Reading a nanobody interface on a bacterial D-alanyl-D-alanine carboxypeptidase, round by round

A tyrosine near the carboxy-terminal end of the target makes a useful landmark. It has a ring to pack against and a hydroxyl that can hydrogen-bond, and it sits beside a second tyrosine and a run of leucines. The target is D-alanyl-D-alanine carboxypeptidase from Bacillota, and the binder is a nanobody, whose three CDR loops do most of the touching. Every structure and every ranking below comes out of a computer model, and no experiment has tested any of them.

Target sequence: MPLVTYFMNNDYLGILVNKTHSLPEDYVPADLIPVNIPFAHVGDDSRNYMRRPAARALETMFRDAEAAGLHPIGVSGFRSYERQKNIYTSNLAVKGEMHTSLYSARPGQSEHQTGLAMDISSPSVQSALTANVENTPEGRWLRQNAAAYGFTLRYPAGKEHITGYAYEPWHFRYVGKNLAAFLKKEGLTLEEYYQLLAL
Starting nanobody: QVQLQESGGGLVQAGGSLRLSCAASGIDLGLYLVAWYRQTPGKQRERIAIIVLGGGIKYVDSVKGRFTISRDDAKNTMYLQMNSLIPEDTAVYYCNLLLVGRRSTTEFWGRGTQVTVSS

Computed backbone of the complex, before any changes:
Amino acid sequence: MPLVTYFMNNDYLGILVNKTHSLPEDYVPADLIPVNIPFAHVGDDSRNYMRRPAARALETMFRDAEAAGLHPIGVSGFRSYERQKNIYTSNLAVKGEMHTSLYSARPGQSEHQTGLAMDISSPSVQSALTANVENTPEGRWLRQNAAAYGFTLRYPAGKEHITGYAYEPWHFRYVGKNLAAFLKKEGLTLEEYYQLLAL
Amino acid sequence: QVQLQESGGGLVQAGGSLRLSCAASGIDLGLYLVAWYRQTPGKQRERIAIIVLGGGIKYVDSVKGRFTISRDDAKNTMYLQMNSLIPEDTAVYYCNLLLVGRRSTTEFWGRGTQVTVSS
Repeated sequence: MPLVTYFMNNDYLGILVNKTHSLPEDYVPADLIPVNIPFAHVGDDSRNYMRRPAARALETMFRDAEAAGLHPIGVSGFRSYERQKNIYTSNLAVKGEMHTSLYSARPGQSEHQTGLAMDISSPSVQSALTANVENTPEGRWLRQNAAAYGFTLRYPAGKEHITGYAYEPWHFRYVGKNLAAFLKKEGLTLEEYYQLLAL
Repeated sequence: QVQLQESGGGLVQAGGSLRLSCAASGIDLGLYLVAWYRQTPGKQRERIAIIVLGGGIKYVDSVKGRFTISRDDAKNTMYLQMNSLIPEDTAVYYCNLLLVGRRSTTEFWGRGTQVTVSS
């Protein structure tokens, strides 16, 4: 029995959401706020939003990156179950089952529904969400520093068989400073952390 | 030198409340999973509540809704709020710290504090 199924609710920061751990269709975080950072898009929609603790931590991280002469740019934060359903269905129709299973979460299985994930890119790749993010000054800085702010690089290279998704150098997940520091120190994904606890 | 000191135990009437504290010294509590266990004579020590890194909390069914585990990393202290106590809650209560790593685990135990619930 997965350890996560015994936890009290869906609001804890380290919540595991993946291909075998789904959020309810009606789950929406109660504490979503707009994140005061530069975004690739114009306007105010769900992509600007994160849960309050993640939003505040992200704002601090972006301020510190700017102080270091870097210009990270937000692309997509909160995404509802219904929005994820529409994205998944569209990708399936356009790109087929194989591609969609590697790159798109089914509805309920996206970390963006937790309000704790932000896709972050760089102006030097025109805010694209591609592997090239890792080679930007912003991408390098984020990989090295995000854990100090409570973020983990959720889908690292070489762990696709564990996470179920391809490498995503743009996807940062807030889990809180202590867990993020542990994951970075031990070189673990969130899946691997919960496996250690089961032992 | 790591030390865990429980406090707040004692004798209480059924229906009453107690708050247990466990102060840690010699370590940074924030890096550890924190748990409360209890043991009655002749039985195995039972984990009744745990907080994992990332904030997940788990209780055994017998205390769910009545007990609340918490931590205050700034004070290097963990707590167990025990409400609606019943005689079956009579036990020695222990705080526990667990550091899980890939190669090994490190575990520390408090000395225990007696809780006695009278009918």

Numbering runs sequentially along each chain. The landmark is the target's Tyr193, with Tyr194 next to it and Leu196 and Leu197 close by. In the starting model, Leu53 in CDR2 packs on the target's Leu179 and Phe182, and its backbone hydrogen-bonds to target Tyr193. Elsewhere in the interface, the side chain of Arg102 in CDR3 hydrogen-bonds to the backbone of the target's Glu186. Each round applies a pair of mutations to the parent, meaning the best design so far, and a variant that ranks higher becomes the next parent.

1. The first round is p.Leu33Glu + p.Ser104Gly. Leu33, in CDR1, packs on target Leu197, while Ser104, in CDR3, has no steady target contact. Predicted binding is stronger, and the variant becomes the parent. Glu33 still packs on Leu197 and now also packs on and hydrogen-bonds to target Tyr193. Arg102 gains a salt bridge with target Glu192. A polar side chain probably suits position 33 because it can pair with the tyrosine, whereas residue 104 still touches nothing.

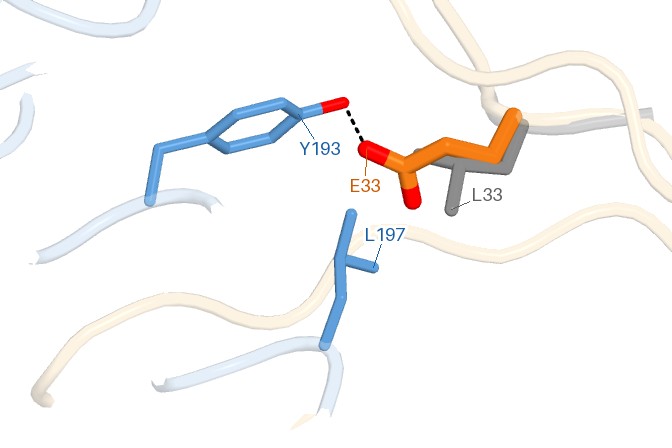
Close-up of p.Leu33Glu beside target Tyr193 and Leu197, with the old side chain in gray, the new one in orange and the target's residues in blue. The close-ups each come from a single predicted structure, whose polar contacts are dashed; the description keeps to bonds found in a majority of the models.

2. Next comes p.Val52Ile + p.Ile57Arg, both in CDR2. Val52 packs on target Phe7 and Leu197; Ile57 makes only slight contact with target Tyr6, Phe7 and Met8. The pair ranks lower, so the parent stays. Ile52 keeps its old contacts and adds target Tyr194, and Arg57 forms a backbone hydrogen bond with Met8. Elsewhere, Glu33 no longer packs on Tyr193 and Val100 lets go of target Leu196. A charged arginine may fit poorly among these largely greasy neighbours, though the two mutations cannot be separated.

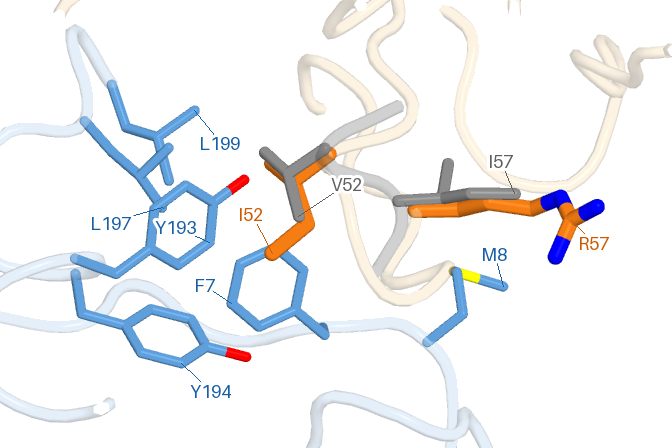
Close-up of p.Val52Ile + p.Ile57Arg with target Phe7, Met8, Tyr193, Tyr194, Leu197 and Leu199.

3. This round tests p.Lys58Glu + p.Arg102Lys. Lys58, in CDR2, packs on target Tyr6 and Phe7. Arg102 packs on target Leu188, hydrogen-bonds to Glu186 and Gly187, and forms the salt bridge with Glu192, despite the like charge of target Lys159 nearby. The variant is predicted to weaken binding, and the parent is kept. Glu58 packs on target Leu3 instead. Lys102 retains most of the arginine's contacts but not the salt bridge, a loss that may contribute even though Arg103 gains one with Glu186.

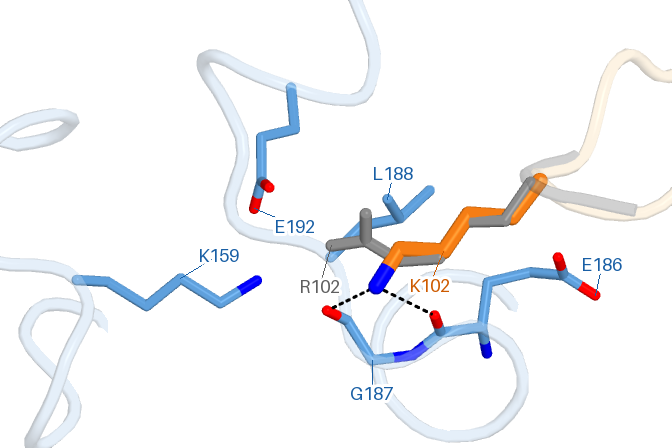
Close-up of p.Arg102Lys with target Lys159, Glu186, Gly187, Leu188 and Glu192.

4. The same two positions change again, to p.Lys58Trp + p.Arg102Met, and the parent contacts at stake are those just described. The result is a large predicted loss, and the parent stands. The model cannot place this variant reliably, so there are no new contacts to read. One likely factor is that methionine, being uncharged, cannot form a salt bridge with target Glu192.

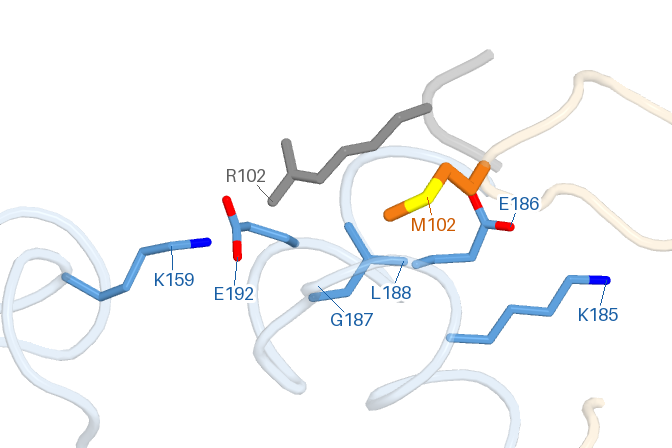
Close-up of p.Arg102Met, laid onto the earlier design's pose, with target Lys159, Lys185, Glu186, Gly187, Leu188 and Glu192.

5. Here the mutations are p.Leu53Phe + p.Gly56Phe. Leu53 packs on target Leu179, Phe182 and Tyr193 and holds its backbone hydrogen bond to Tyr193; Gly56 only brushes target Phe7 and Tyr12. Predicted binding is much weaker, and the parent remains. No dependable placement emerges. Two bulky rings may simply be too large for this part of CDR2, but the model does not show which one matters.

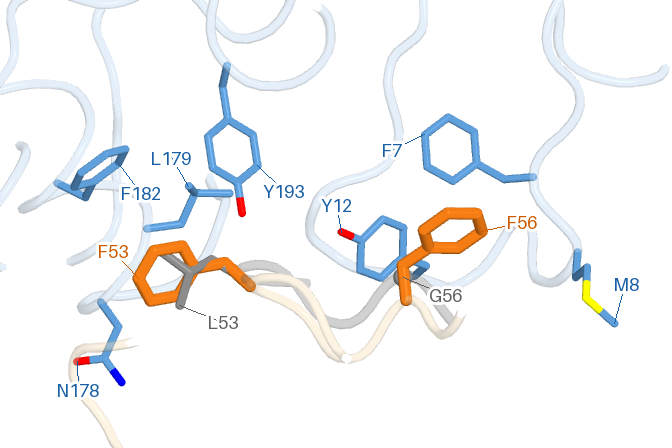
Close-up of p.Leu53Phe + p.Gly56Phe with target Phe7, Met8, Tyr12, Asn178, Leu179, Phe182 and Tyr193.

6. Position 53 now gets a smaller side chain in p.Leu53Val + p.Gly101Phe. Leu53 has the contacts given above, and Gly101, in CDR3, lies lightly against target Phe182, Glu186 and Leu196. The pair ranks far lower and is not carried forward. Again the binding pose is unreliable. Valine is shorter than leucine and may fill the greasy contact less well, while phenylalanine adds bulk where glycine had none; either could be at fault.

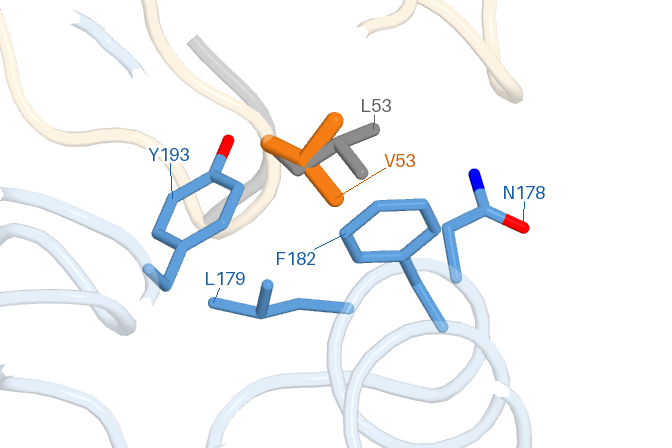
Close-up of p.Leu53Val with target Asn178, Leu179, Phe182 and Tyr193.

7. The mutations p.Arg102Lys + p.Arg103Gly fall side by side in CDR3. Arg102 has its hydrogen bonds and salt bridge, and Arg103 sits at the edge of target Glu186. This variant is predicted to impair binding, so the parent is unchanged. Lys102 once more keeps the other contacts but misses the salt bridge with target Glu192, and Gly103 stays only loosely near Glu186. Lost charge pairing is a reasonable explanation, with the share of each mutation unknown.

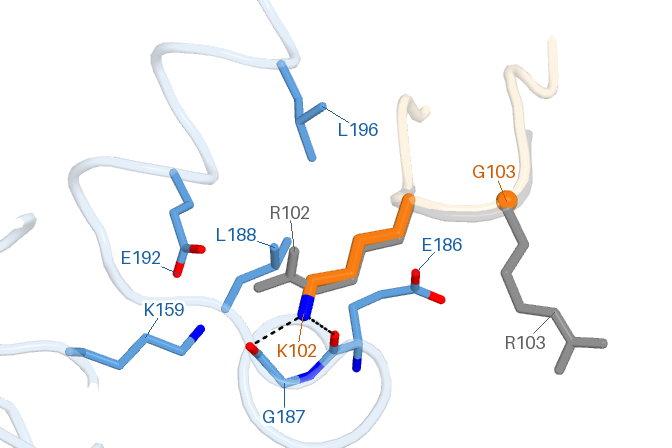
Close-up of p.Arg102Lys + p.Arg103Gly with target Lys159, Glu186, Gly187, Leu188, Glu192 and Leu196.

8. This round combines p.Glu33Asn + p.Val100Arg. Glu33 packs on target Tyr193 and Leu197 and hydrogen-bonds to the tyrosine; Val100, in CDR3, packs on target Leu196 and Leu197. The variant ranks higher and becomes the new parent. Asn33 keeps the hydrogen bond and the Leu197 contact, and Arg100 still packs on both leucines. Arg103 now forms a salt bridge with target Glu186, an attraction between opposite charges that may help. The gain belongs to the pair.

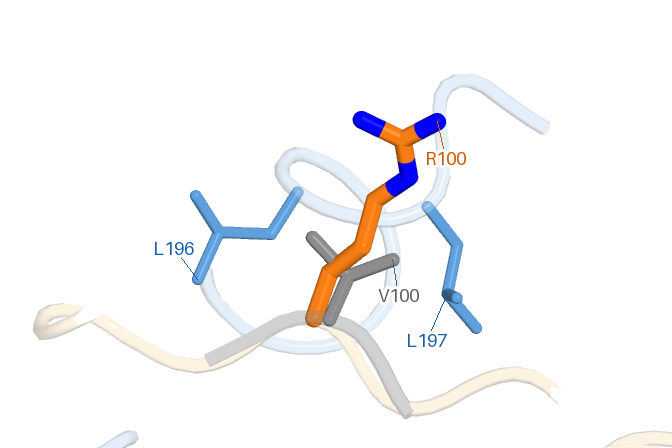
Close-up of p.Val100Arg with target Leu196 and Leu197.

9. Two CDR2 mutations follow, p.Val52Asp + p.Gly55His. Val52 packs on target Phe7 and Leu197, and Gly55 makes faint contact with target Tyr12. The pair is predicted to strengthen binding, and it is carried forward as the parent. Asp52 packs on target Tyr193 and Tyr194, while His55 lies only lightly against Tyr12 and Leu13. Nearby, the Arg47 side chain now hydrogen-bonds to the backbone of target Leu197, and Ile50 packs on that leucine. A polar residue may suit the tyrosines' hydroxyls, though His55 could also contribute.

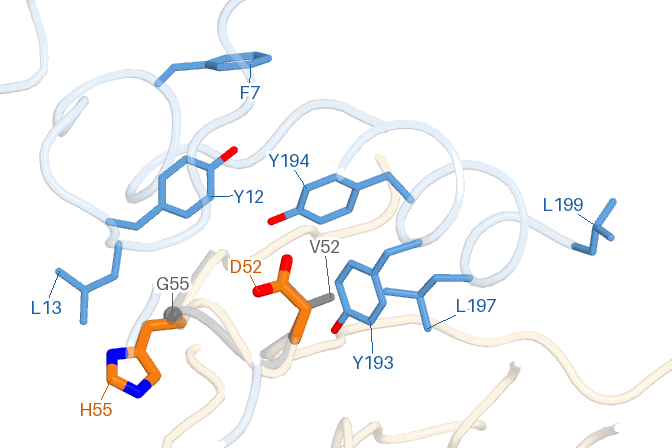
Close-up of p.Val52Asp + p.Gly55His with target Phe7, Tyr12, Leu13, Tyr193, Tyr194, Leu197 and Leu199.

10. Two glycines are replaced in p.Gly56Arg + p.Gly101Leu. Gly56 grazes target Tyr12, and Gly101 rests lightly near Phe182, Glu186, Leu188 and Leu196. Predicted binding drops sharply, and the parent holds. The new side chains do make contact: Arg56 packs on target Met8, Tyr12 and Tyr194, and Leu101 on Phe182 and Glu186. But the whole pose shifts, and the Arg47 and Ile50 contacts with Leu197 disappear. The added bulk may push the binder out of place.

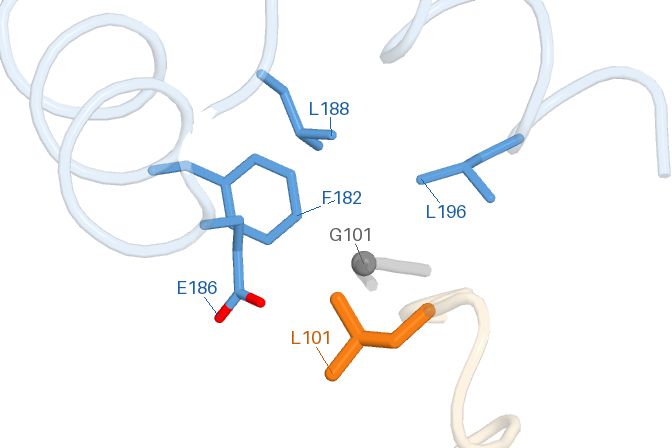
Close-up of p.Gly101Leu with target Phe182, Glu186, Leu188 and Leu196.

11. The round p.Leu53Gly + p.Gly56Asn takes a side chain away at one position and adds one at the other. Leu53 packs on target Leu179, Phe182 and Tyr193; Gly56 is close only to Tyr12. The variant ranks far below the parent, which stays. The pose moves, Gly53 has only a weak contact with target Tyr194, and the hydrogen bond from Asn33 to Tyr193 is gone. Glycine has no side chain with which to replace leucine's greasy packing, a probable part of the loss.

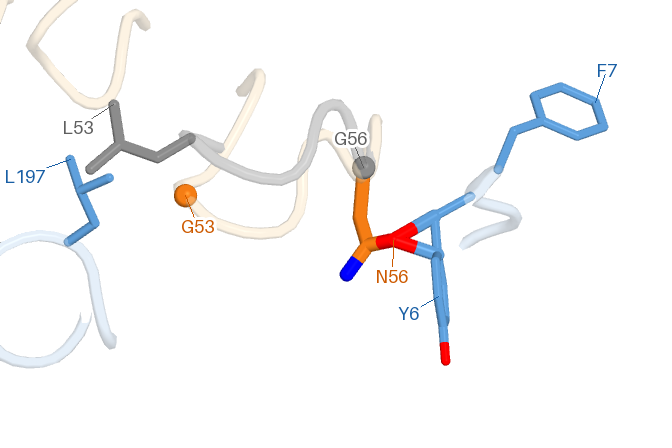
Close-up of p.Leu53Gly + p.Gly56Asn, with the old binder laid onto the new pose, and target Tyr6, Phe7 and Leu197.

12. Now p.Asn33Ser + p.Gly54Asp. Asn33 hydrogen-bonds to target Tyr193 and packs on Leu197, and the backbone of Gly54, in CDR2, hydrogen-bonds with the backbones of target Leu13 and Gly14. The outcome is a severe predicted loss, leaving the parent in place. The model offers no trustworthy position for the variant, so contacts cannot explain the result. Serine's shorter side chain may fall short of the tyrosine.

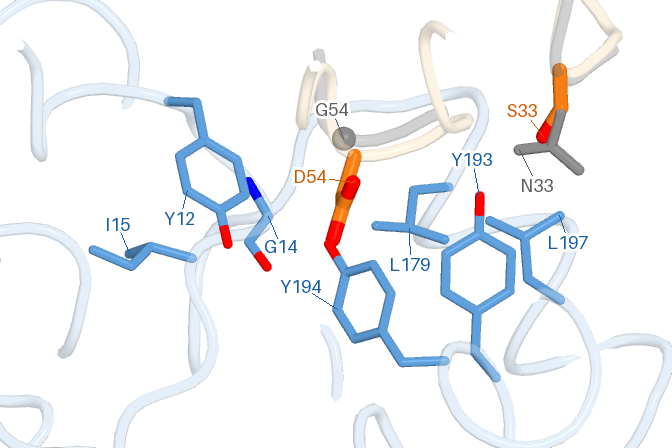
Close-up of p.Asn33Ser + p.Gly54Asp, laid onto the earlier design's pose, with target Tyr12, Gly14, Ile15, Leu179, Tyr193, Tyr194 and Leu197.

13. In CDR3, the mutations are p.Leu99Phe + p.Arg102Pro. Leu99 packs on target Phe182; Arg102 has a backbone hydrogen bond to Glu186 and the salt bridge with Glu192. The pair is predicted to weaken binding greatly, and the parent is retained. Phe99 packs on Phe182 and Glu186, and Pro102 on Glu186 and Leu188. Uncharged proline cannot replace the salt bridge, which probably matters more than the extra packing can repay.

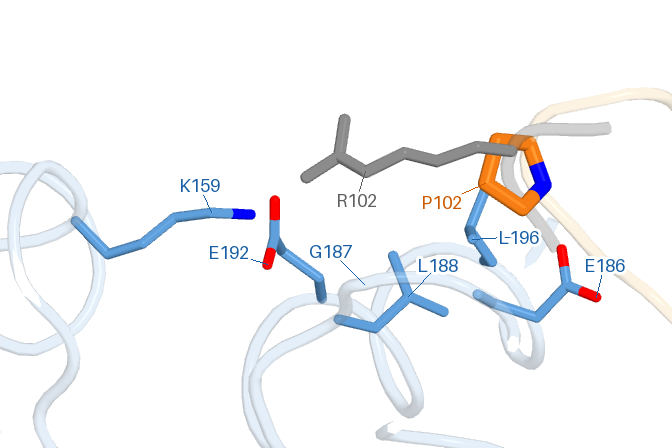
Close-up of p.Arg102Pro with target Lys159, Glu186, Gly187, Leu188, Glu192 and Leu196.

14. This round makes two conservative swaps, p.Ile50Leu + p.Arg100Lys. Ile50 packs on target Leu197; Arg100 packs on Leu196 and Leu199, and its side chain hydrogen-bonds to the backbone of Leu199. Predicted binding is essentially level, and the parent stays. Leu50 still packs on Leu197, and Lys100 keeps the hydrogen bond and the Leu196 contact, although Arg103 loses its salt bridge with Glu186. Similar size at one position and the same charge at the other probably explain the small effect.

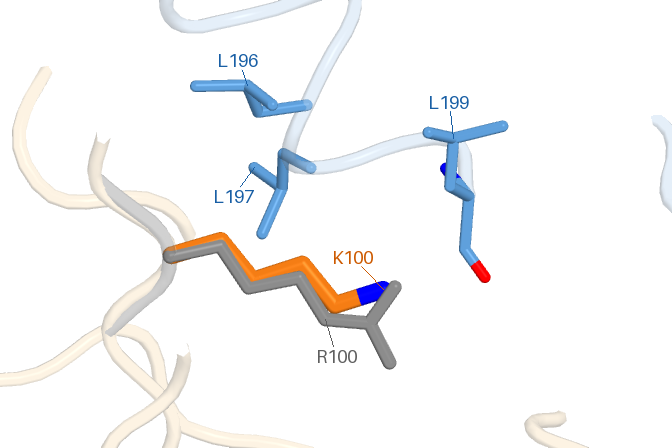
Close-up of p.Arg100Lys with target Leu196, Leu197 and Leu199.

15. Two more glycines change in p.Gly30Val + p.Gly54Pro. The backbone of Gly30, in CDR1, hydrogen-bonds to target Asn178, and that of Gly54 to Leu13 and Gly14. Binding is predicted to be far weaker, and the parent survives. No reliable pose is available. Both positions work through their backbones, so added side-chain bulk may disturb them, but this remains a guess.

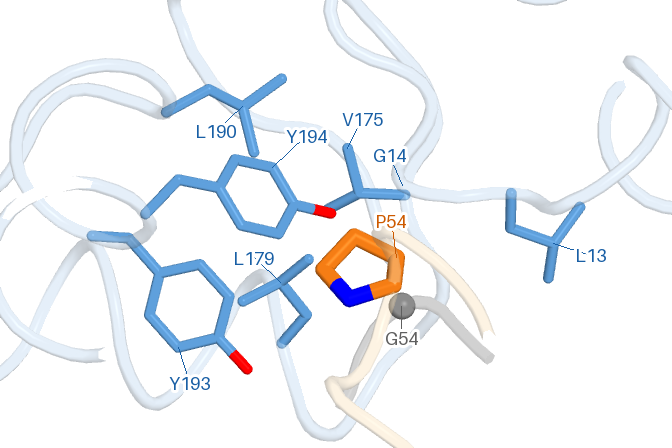
Close-up of p.Gly54Pro, laid onto the earlier design's pose, with target Leu13, Gly14, Val175, Leu179, Leu190, Tyr193 and Tyr194.

16. Next is p.Asn33Asp + p.Gly56Tyr. Asn33 holds its hydrogen bond to target Tyr193 and packs on Leu197, while Gly56 merely skirts Tyr12. The variant ranks far lower, and the parent is kept. Its placement is too uncertain to interpret. The large tyrosine ring may crowd a spot where glycine fits, though Asp33 cannot be ruled out as the cause.

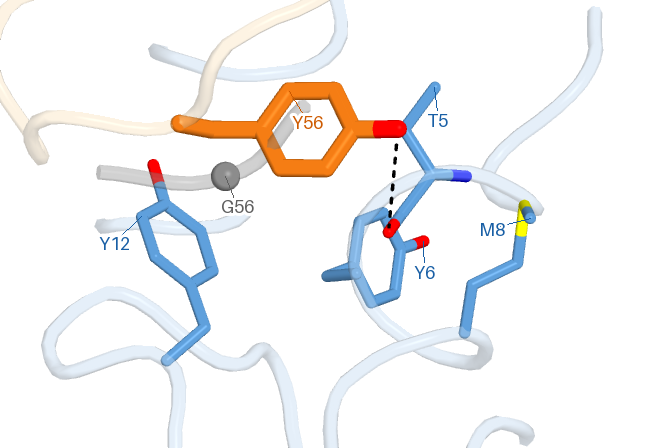
Close-up of p.Gly56Tyr with target Thr5, Tyr6, Met8 and Tyr12.

17. This round pairs p.Asn33Asp + p.Arg100Leu. Asn33 has the contacts just described, and Arg100 packs on target Leu196 and Leu199 and hydrogen-bonds to the Leu199 backbone. Another large predicted loss follows, and the parent is unchanged. Asp33 keeps the hydrogen bond to Tyr193 and packs on it and Leu197. Leu100 packs only on Leu196, and Arg103 loses its salt bridge with Glu186. Leucine's side chain cannot hydrogen-bond, which may account for part of the drop.

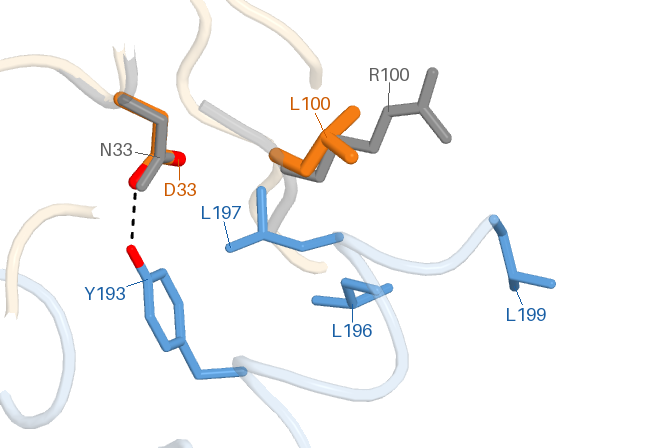
Close-up of p.Asn33Asp + p.Arg100Leu with target Tyr193, Leu196, Leu197 and Leu199.

The best design is therefore the parent from round 9, which is predicted to bind far more strongly than the starting nanobody. It carries p.Leu33Asn, p.Val52Asp, p.Gly55His, p.Val100Arg and p.Ser104Gly.

Final nanobody: QVQLQESGGGLVQAGGSLRLSCAASGIDLGLYNVAWYRQTPGKQRERIAIIDLGHGIKYVDSVKGRFTISRDDAKNTMYLQMNSLIPEDTAVYYCNLLLRGRRGTTEFWGRGTQVTVSS

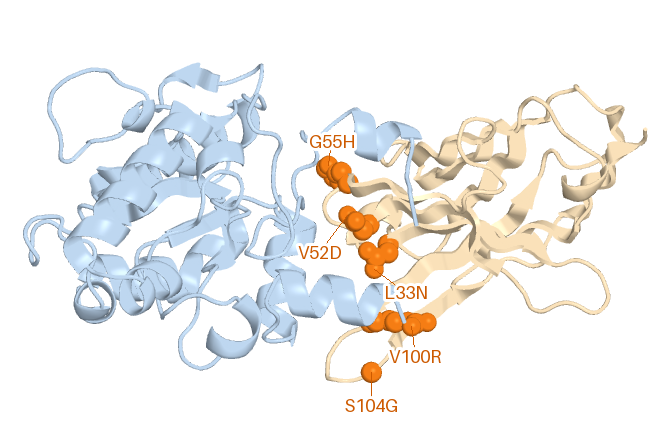
The whole final complex, with the target in pale blue, the binder in pale orange and the side chains that differ from the start as orange spheres.

What does this target want from a binder? Around its Tyr193, the predictions favor a polar side chain at position 33 that can hydrogen-bond, with asparagine in the best design and glutamate in an earlier gain; serine and aspartate there appear only in losing pairs. Aspartate at 52 is favored beside the two tyrosines, in company with His55. Position 53 calls for leucine: phenylalanine, valine and glycine all coincide with large losses, though always alongside another mutation. In CDR3, position 100 favors a long, positively charged side chain, arginine or lysine, near the target's terminal leucines. Position 102 favors arginine facing Glu192, since lysine ranks lower and methionine and proline far lower, again in pairs. Finally, the predictions advise leaving the glycines at 30, 54, 56 and 101 alone. Every pair that replaces one of them falls far behind, even when the new side chain finds something to touch.